Q: The target is an adhesin domain-containing protein from Emticicia: MKKLLTLLLLCVGWQITFSQNQMRFATPLKSTSRQAIVLIERNNINIQGYEGNEIRIEINEPIKPPKQADGLTRVTIKGFEDNTQLGINISQEDTTLLIRDICNCYNGTYTIYLPNKLNLTLYENYPQHGQRWAVKDMTGSFEASSEFGHIYLQNLTGNIKAYSRHGSVNAYLIQASSIYLSCLYGKVFLEVPATVKADLKIKVSEWNDVFTDFQLPVYENKQNILTAALNGGGMPIELKSEHGNIYLRKKK

The starting design is a 63-residue minibinder: MEENENEEKASGVVYLLLFEGISVEEFKRLVAENGLTNEDVADYAYDYYGRNPRHRKVLEALK

The predicted pose of the binder on its target:
Amino acid sequence: MKKLLTLLLLCVGWQITFSQNQMRFATPLKSTSRQAIVLIERNNINIQGYEGNEIRIEINEPIKPPKQADGLTRVTIKGFEDNTQLGINISQEDTTLLIRDICNCYNGTYTIYLPNKLNLTLYENYPQHGQRWAVKDMTGSFEASSEFGHIYLQNLTGNIKAYSRHGSVNAYLIQASSIYLSCLYGKVFLEVPATVKADLKIKVSEWNDVFTDFQLPVYENKQNILTAALNGGGMPIELKSEHGNIYLRKKK
Amino acid sequence: MEENENEEKASGVVYLLLFEGISVEEFKRLVAENGLTNEDVADYAYDYYGRNPRHRKVLEALK
Repeated sequence: MKKLLTLLLLCVGWQITFSQNQMRFATPLKSTSRQAIVLIERNNINIQGYEGNEIRIEINEPIKPPKQADGLTRVTIKGFEDNTQLGINISQEDTTLLIRDICNCYNGTYTIYLPNKLNLTLYENYPQHGQRWAVKDMTGSFEASSEFGHIYLQNLTGNIKAYSRHGSVNAYLIQASSIYLSCLYGKVFLEVPATVKADLKIKVSEWNDVFTDFQLPVYENKQNILTAALNGGGMPIELKSEHGNIYLRKKK
Repeated sequence: MEENENEEKASGVVYLLLFEGISVEEFKRLVAENGLTNEDVADYAYDYYGRNPRHRKVLEALK
């Protein structure tokens, strides 16, 4: 009886202490989860896909409350609880994992490790100039939309759709299933193997320049779309920017 | 990671010039304060605006 009570007290004390000044959070992925939605508007984000069944979040500097908040507790708003101690709310309902910021209390980078088979959506419509989104090694479908962000995609194998209105979309892809990259006022950069089998579409406008080391047909007029088959065709590649330049490079 | 911190800083400063209307004097100050060269800023402006008049506006402001 007394030994069991002592063990329970030690376990409680350990968990309370461990959760106080942490820079890392982990939780199991619910077995029904099929997709992740990341709504973080004010921070750089690194997303690393991996083979596993946990969601892991790390920050790169401690979150410090204002000096005036010493000894005080943040008032919780329903649906916006900081259940990670990292300024992040995680919810897992039905098939959806939702990761969102809940305060303007951290200005550093979030690194998020996700099971690589999840479909992933990143979204922000924040009115200030951009943050960096770096995404690696996801195998599900991928969608990103940003007003000012700089999007860097590496080794994604699913269907990929990425947009930045005023930023850049940069992708380094080996075996994607489909590639759709676009900007309004921004750079689109794509690097793929020289041997890629693809049906290429590039939007050509009077405002942008297009650069590539692939052999493409000579473009002689102001048609909206340049099309080409790379290495006999296959997966769709579409690159668009109304005003910014488009760079298509062979991986050596 | 193939991120570019200079590009990220340059995009912010250029956005302020083009869309928030800061003065050329303030623009030049922010370029220097962020440790950017005029070449960095000019390269970013070309990448993002191509032959759009906004590209030329940035180049003129760097002078």

How does it sit?

A: Its first helix lies against target His150 and His166, while its third helix and the following residues meet target Tyr185, Lys187 and Trp207. All structures and binding effects here are computed, not measured.

Q: Binder Met1 touches target Ala134, Lys136 and Tyr152; binder Tyr15 touches target Phe148 and His166. Is binding after Met1→Val + Tyr15→Lys stronger, weaker or unchanged?

A: Predicted weaker, with no reliable placement. Both substitutions remove nonpolar surface, which may cost packing.

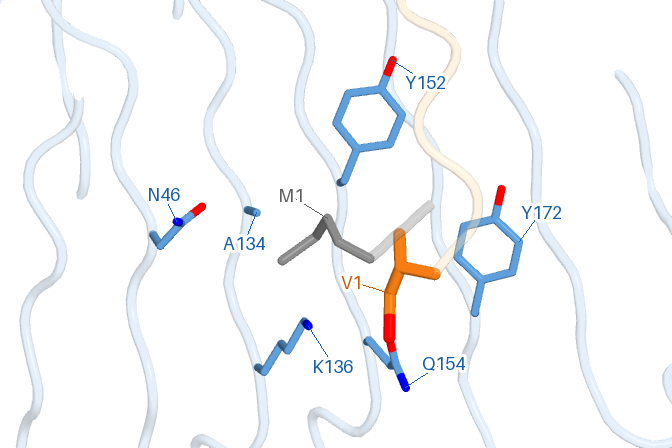
Met1→Val near target Ala134, Lys136 and Tyr152, with the old side chain gray, the new orange and target residues blue. Dashes in these pictures mark polar contacts in a single prediction; the description keeps to bonds found in a majority of the models.

Q: Binder Asp47 contacts target Lys187, Asn245 and Tyr247; binder Arg51 pairs with target Asp209. Tighter or looser after Asp47→Glu + Arg51→Glu?

A: Predicted far looser, without a dependable pose. Binder Glu51 may repel target Asp209.

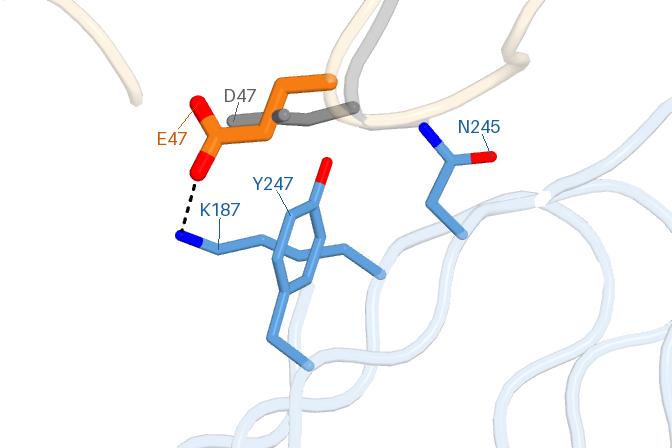
Asp47→Glu beside target Lys187, Asn245 and Tyr247.

Q: Binder Phe19 rests on target His166, and binder Arg54 on target Tyr185. Is Phe19→Trp + Arg54→Tyr affinity-enhancing, reducing or neutral?

A: Neutral in the prediction. Both contacts persist and the tryptophan also reaches target Tyr185, apparently to little benefit. The start remains the running best.

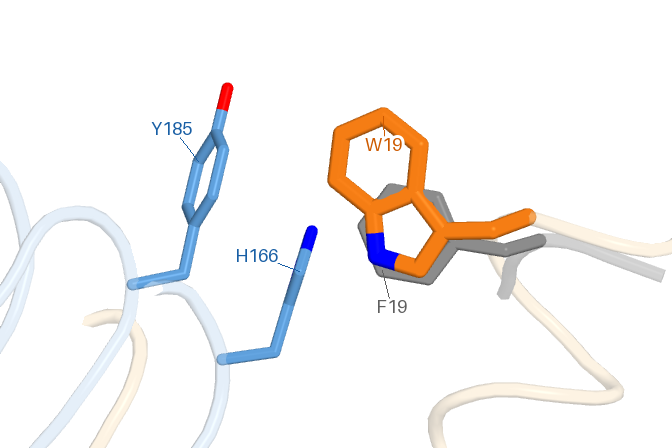
Phe19→Trp beside target His166 and Tyr185.

Q: Gly12, in the binder's first helix, has no lasting contact. Does Gly12→Tyr make a stronger binder, a weaker one, or neither?

A: A stronger one, by prediction, and the new running best. The ring lies against target Gln128 and His129, probably covering surface that glycine cannot reach.

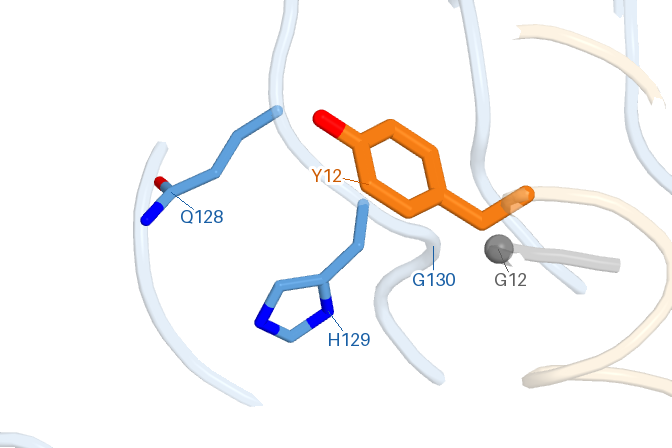
Gly12→Tyr near target Gln128, His129 and Gly130.

Q: Binder Tyr12 now holds that patch, while Asn38 in helix three has no steady partner. Tighter or looser after Tyr12→Gly + Asn38→Asp?

A: Looser, as modelled. Glycine only grazes target His129 and the aspartate finds no partner, so losing the ring is the likely cause.

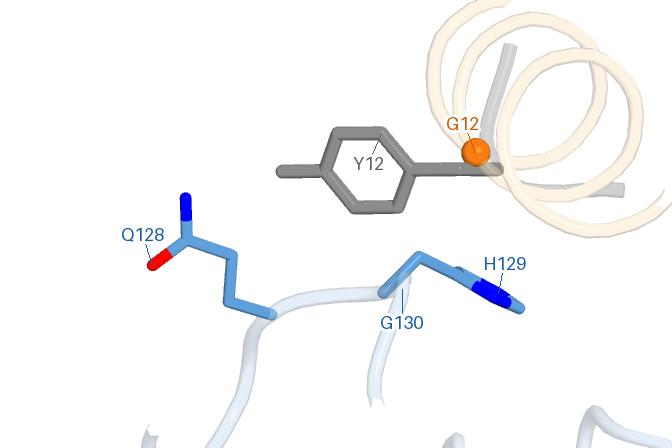
Tyr12→Gly near target Gln128, His129 and Gly130.

Q: Binder Glu8 contacts target Arg132, His150 and Tyr152. How would you categorise Glu8→Asp + Tyr12→Gln, which also replaces that ring?

A: Predicted affinity-reducing. Aspartate keeps the salt bridge to target Arg132 but loses the hydrogen bond to Tyr152, and glutamine scarcely reaches target His129. Either loss could matter.

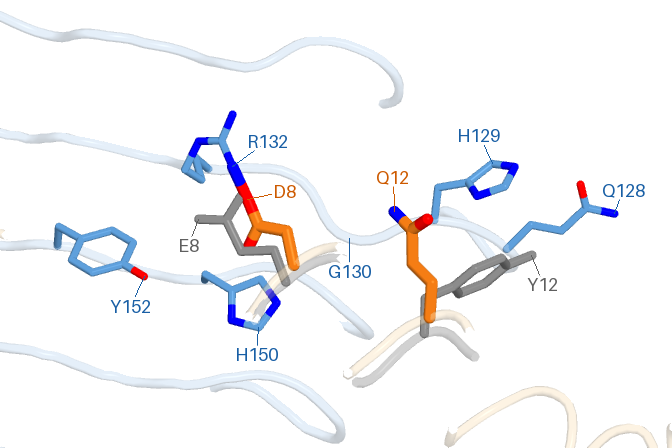
Glu8→Asp + Tyr12→Gln near target His129, Arg132, His150 and Tyr152.

Q: In the binder's loop, Arg51 bonds to target Asp209 and nearby backbone, while binder Asn52 contacts target Trp207 and His243. Is binding after Arg51→Leu + Asn52→His stronger, weaker or unchanged?

A: Computed to be weaker. Both positions retain only target Trp207. Several hydrogen bonds go, but the salt bridge to target Asp209 may be the costlier loss.

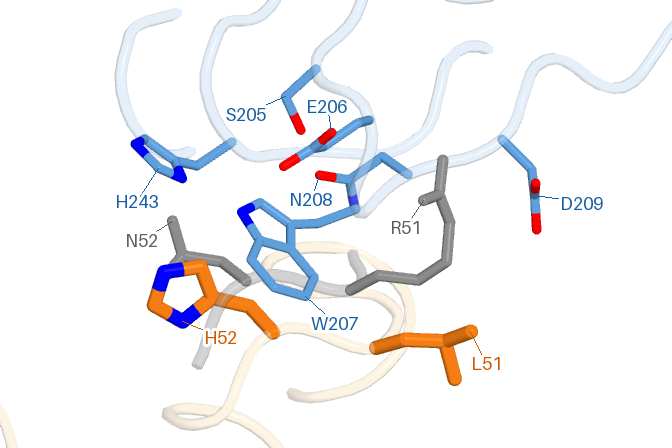
Arg51→Leu + Asn52→His near target Trp207, Asp209 and His243.

Q: Binder Tyr46 hydrogen-bonds to target Asp209, and binder Asp47 adjoins target Lys187. Tighter or looser after Tyr46→Arg + Asp47→Lys?

A: Far looser in the prediction, with no convincing pose. Added positive charge near target Lys187 is plausibly repulsive.

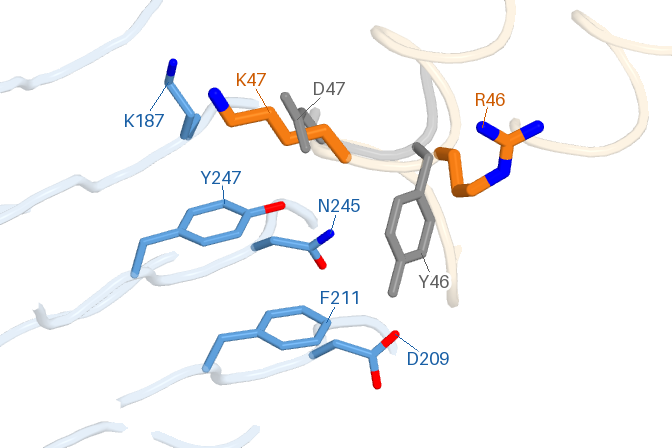
Tyr46→Arg + Asp47→Lys, laid onto the earlier design's pose, near target Lys187, Asp209 and Tyr247.

Q: Binder Glu3 lies against target Arg132 and Tyr152; binder Asp47 hydrogen-bonds to target Tyr247. Does Glu3→Ile + Asp47→Glu enhance affinity, reduce it or neither?

A: It greatly enhances predicted affinity, giving the new running best. Isoleucine keeps the same neighbours, perhaps packing better, while the longer glutamate trades target Tyr247 for a salt bridge with Lys187. Binder Glu5 also pairs with target Arg132. This candidate isolates neither substitution.

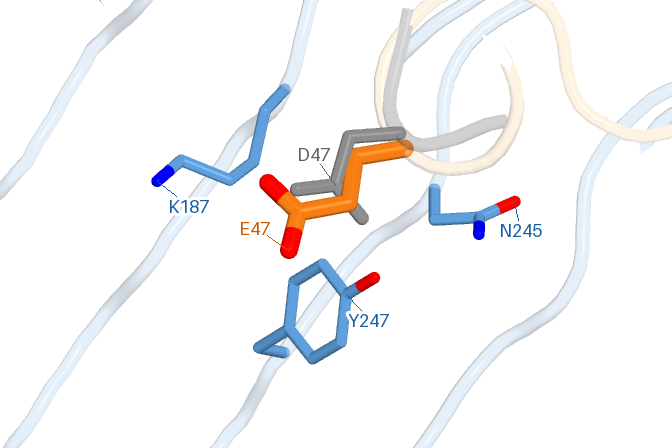
Asp47→Glu beside target Lys187, Asn245 and Tyr247.

Q: Binder Tyr12 contacts target Gln128 and His129, and binder Glu47 has its salt bridge. Is binding after Tyr12→Gly + Glu47→Asp stronger, weaker or unchanged?

A: Essentially no predicted change. Glycine gives up most contact, while aspartate regains target Tyr247. The ring seems less necessary in this background.

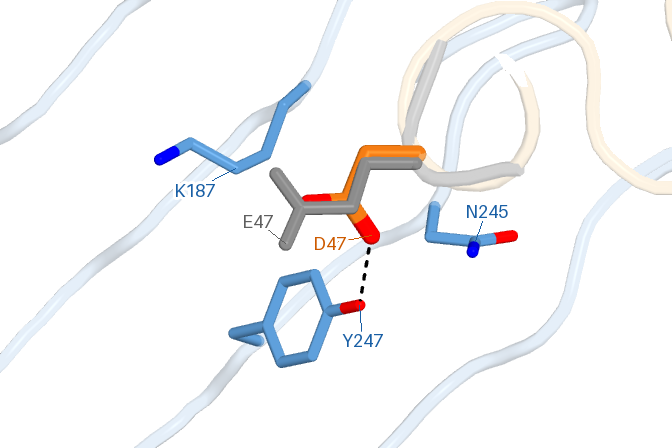
Glu47→Asp beside target Lys187, Asn245 and Tyr247.

Q: Binder Glu47 pairs with target Lys187; binder Asn52 hydrogen-bonds to target His243. Tighter or looser after Glu47→Asp + Asn52→Ser?

A: Neither, really, as modelled. Aspartate again bonds to target Tyr247, and serine keeps target Trp207 without the His243 bond, which appears dispensable.

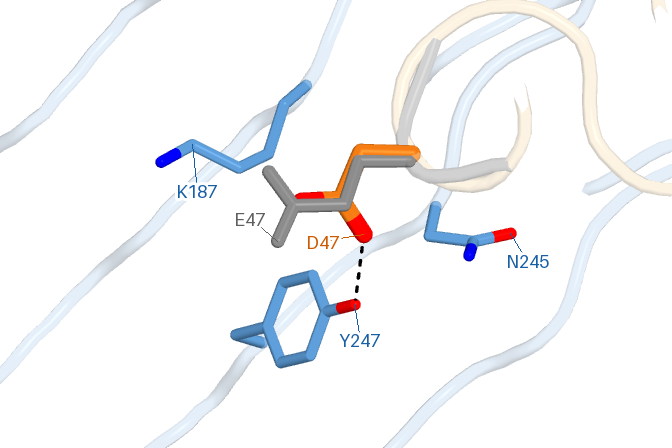
Glu47→Asp with target Lys187, Asn245 and Tyr247.

Q: How would you categorise Tyr12→Gly + Asn52→Ser, replacing partners of target His129 and His243?

A: Predicted affinity-neutral. Glycine has no stable contact, and serine stays on target Trp207. The remaining interface presumably suffices.

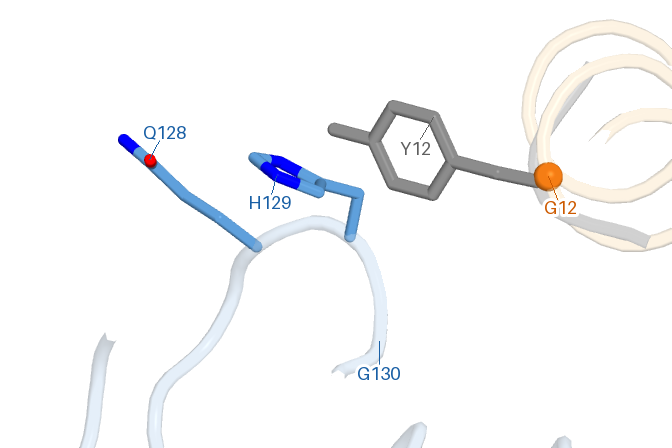
Tyr12→Gly with target Gln128, His129 and Gly130.

Q: Gly50, in the binder's loop, shares a backbone hydrogen bond with target His243. Does Gly50→Asn make a stronger binder, a weaker one, or neither?

A: Far weaker, by prediction. That bond disappears, asparagine merely brushes its neighbours, and binder Tyr46 and Tyr48 lose hydrogen bonds too. The turn probably needs glycine's small size or backbone freedom.

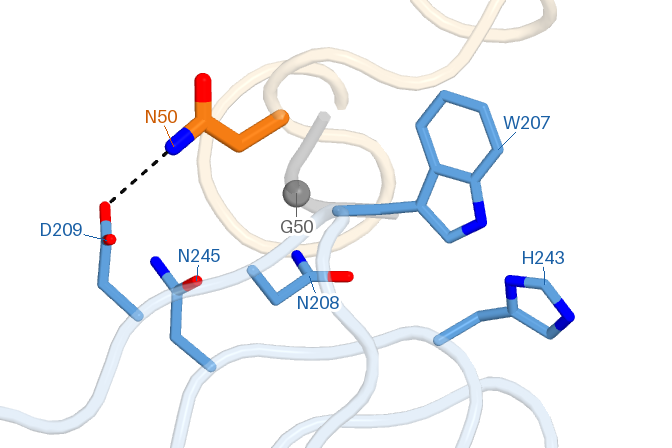
Gly50→Asn among target Trp207, Asp209, His243 and Asn245.

Q: Binder Glu5 and Glu8 both form salt bridges with target Arg132. Tighter or looser after Glu5→Ile + Glu8→Asp?

A: Predicted far looser. Aspartate keeps its bridge, but isoleucine hardly meets the arginine, and binder Tyr12 loses its bond to target Gln128. Lost charge pairing and a shorter reach may both contribute.

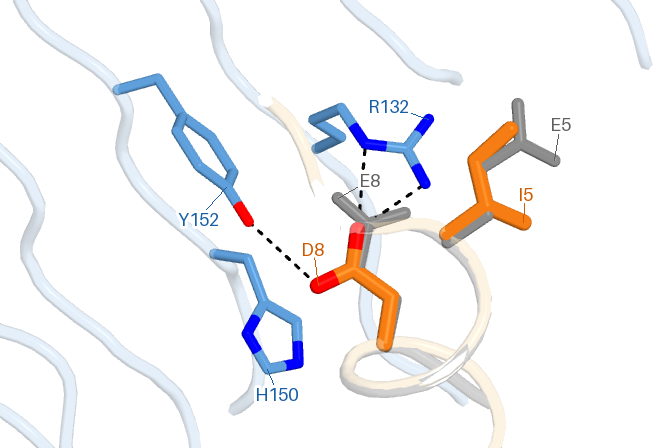
Glu5→Ile + Glu8→Asp near target Arg132, His150 and Tyr152.

Q: Binder Glu8 pairs with target Arg132; binder Tyr49 rests on target Tyr185. Is Glu8→His + Tyr49→Ser affinity-enhancing, reducing or neutral?

A: Sharply reducing, as computed. Histidine keeps the same neighbours without the salt bridge, serine loses target Tyr185, and several third-helix bonds vanish. Both parts of the interface seem to suffer.

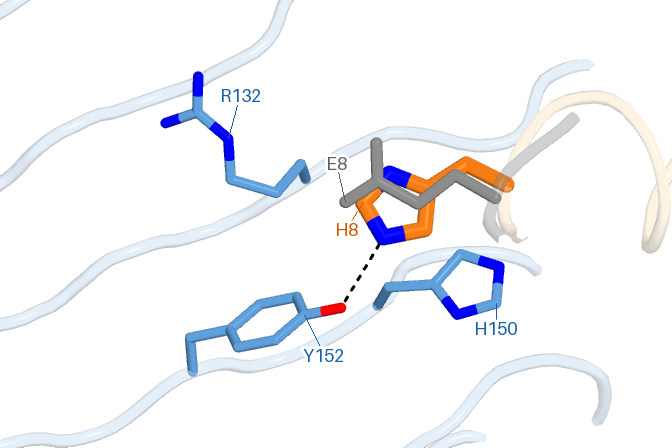
Glu8→His near target Arg132, His150 and Tyr152.

Q: Binder Glu47 pairs with target Lys187, and Arg54, in the binder's fourth helix, lies on target Tyr185. Is binding after Glu47→Asp + Arg54→Lys stronger, weaker or unchanged?

A: About the same in the model, so the running best stays. Aspartate exchanges the salt bridge for a hydrogen bond to target Tyr247, and lysine still rests on target Tyr185. Both keep their charge, which probably makes them easy to accommodate.

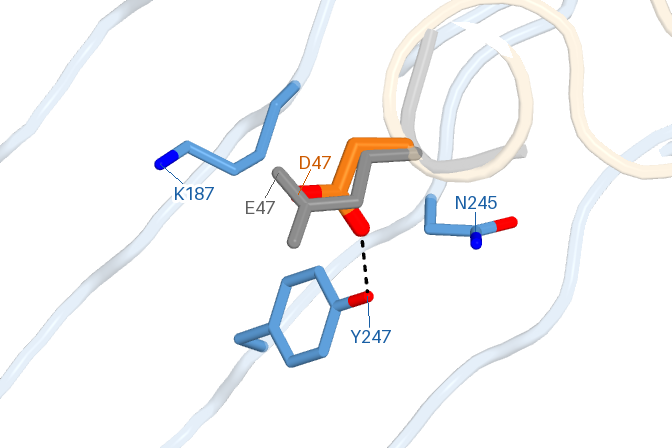
Glu47→Asp beside target Lys187, Asn245 and Tyr247.

Q: Binder Glu8 and Ser11 both contact target His150. Tighter or looser after Glu8→Thr + Ser11→Asn?

A: Looser in the prediction. Asparagine adds contacts with target His129 and His166, but threonine loses target Arg132 and Tyr152, which may outweigh them.

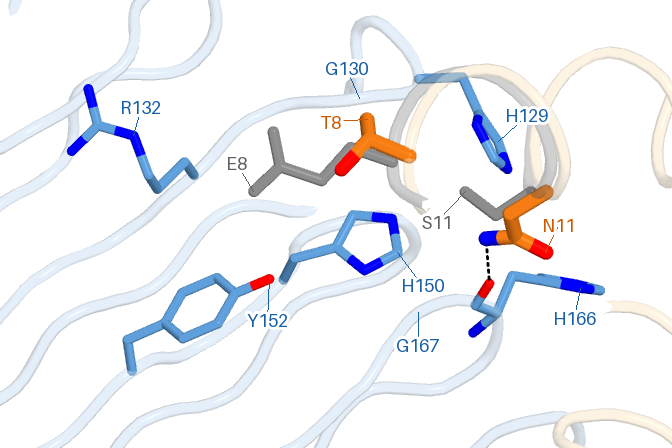
Glu8→Thr + Ser11→Asn near target His129, Arg132, His150, Tyr152 and His166.

Q: Tyr44, in the binder's third helix, has no lasting target contact; binder Asn52 meets target Trp207 and His243. How would you categorise Tyr44→Val + Asn52→Ser?

A: Predicted affinity-enhancing, and the new running best. Valine finds no target partner either, serine keeps only target Trp207, and binder Glu47 now touches target Tyr247. These contacts do not clearly explain the gain. Serine appeared in two neutral candidates, so an indirect effect of valine is possible, though it is never tried alone.

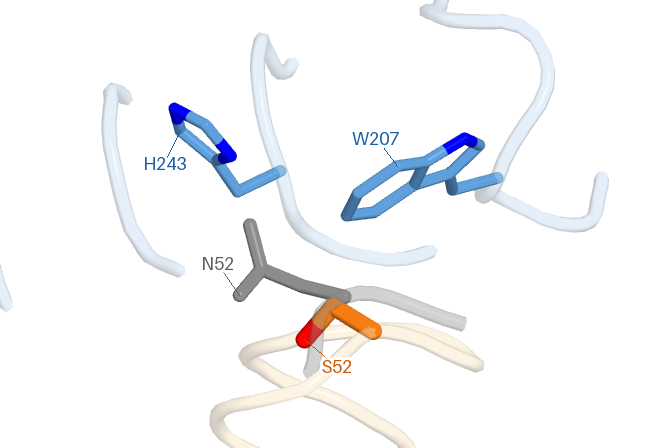
Asn52→Ser beside target Trp207 and His243.

Q: Which design is best overall?

A: The one carrying Glu3→Ile + Gly12→Tyr + Tyr44→Val + Asp47→Glu + Asn52→Ser. It is predicted to bind far better than the start, with a confidently modelled interface. Its sequence is: MEINENEEKASYVVYLLLFEGISVEEFKRLVAENGLTNEDVADVAYEYYGRSPRHRKVLEALK

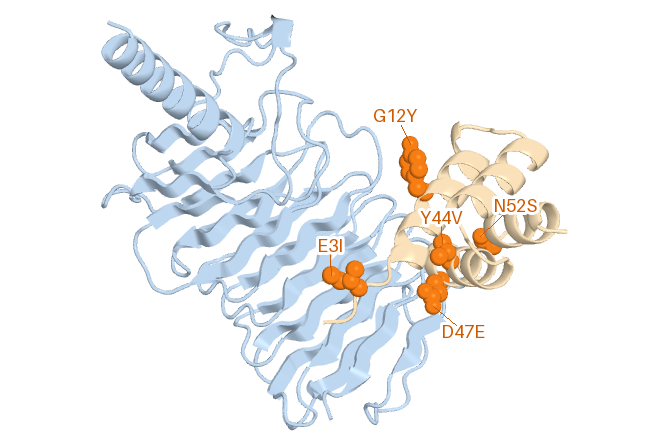
The whole final complex, with the target pale blue, the binder pale orange and the side chains that differ from the start as orange spheres.

Q: What does this target want from a binder?

A: Along the binder's first helix, the predictions favor glutamates at 5 and 8 near target Arg132, and aromatic rings at 15 and 19 against target His166. Binder Tyr12 helps in one background but is dispensable later. Just before that helix, nonpolar Ile3 looks useful beside target Tyr152, since the gain it accompanies survives when position 47 returns to aspartate.

In the binder's third helix and the following loop, they favor keeping tyrosines at 46, 48 and 49, either acidic residue at 47 beside target Lys187, glycine at 50, and arginine at 51 for target Asp209. Binder positions 52 and 54 are more tolerant.

They argue against a side chain at binder position 50. From paired substitutions, and so less firmly, they also argue against reversing the charge at 47 or 51, removing the acids near target Arg132, or replacing the rings at 15, 46 and 49.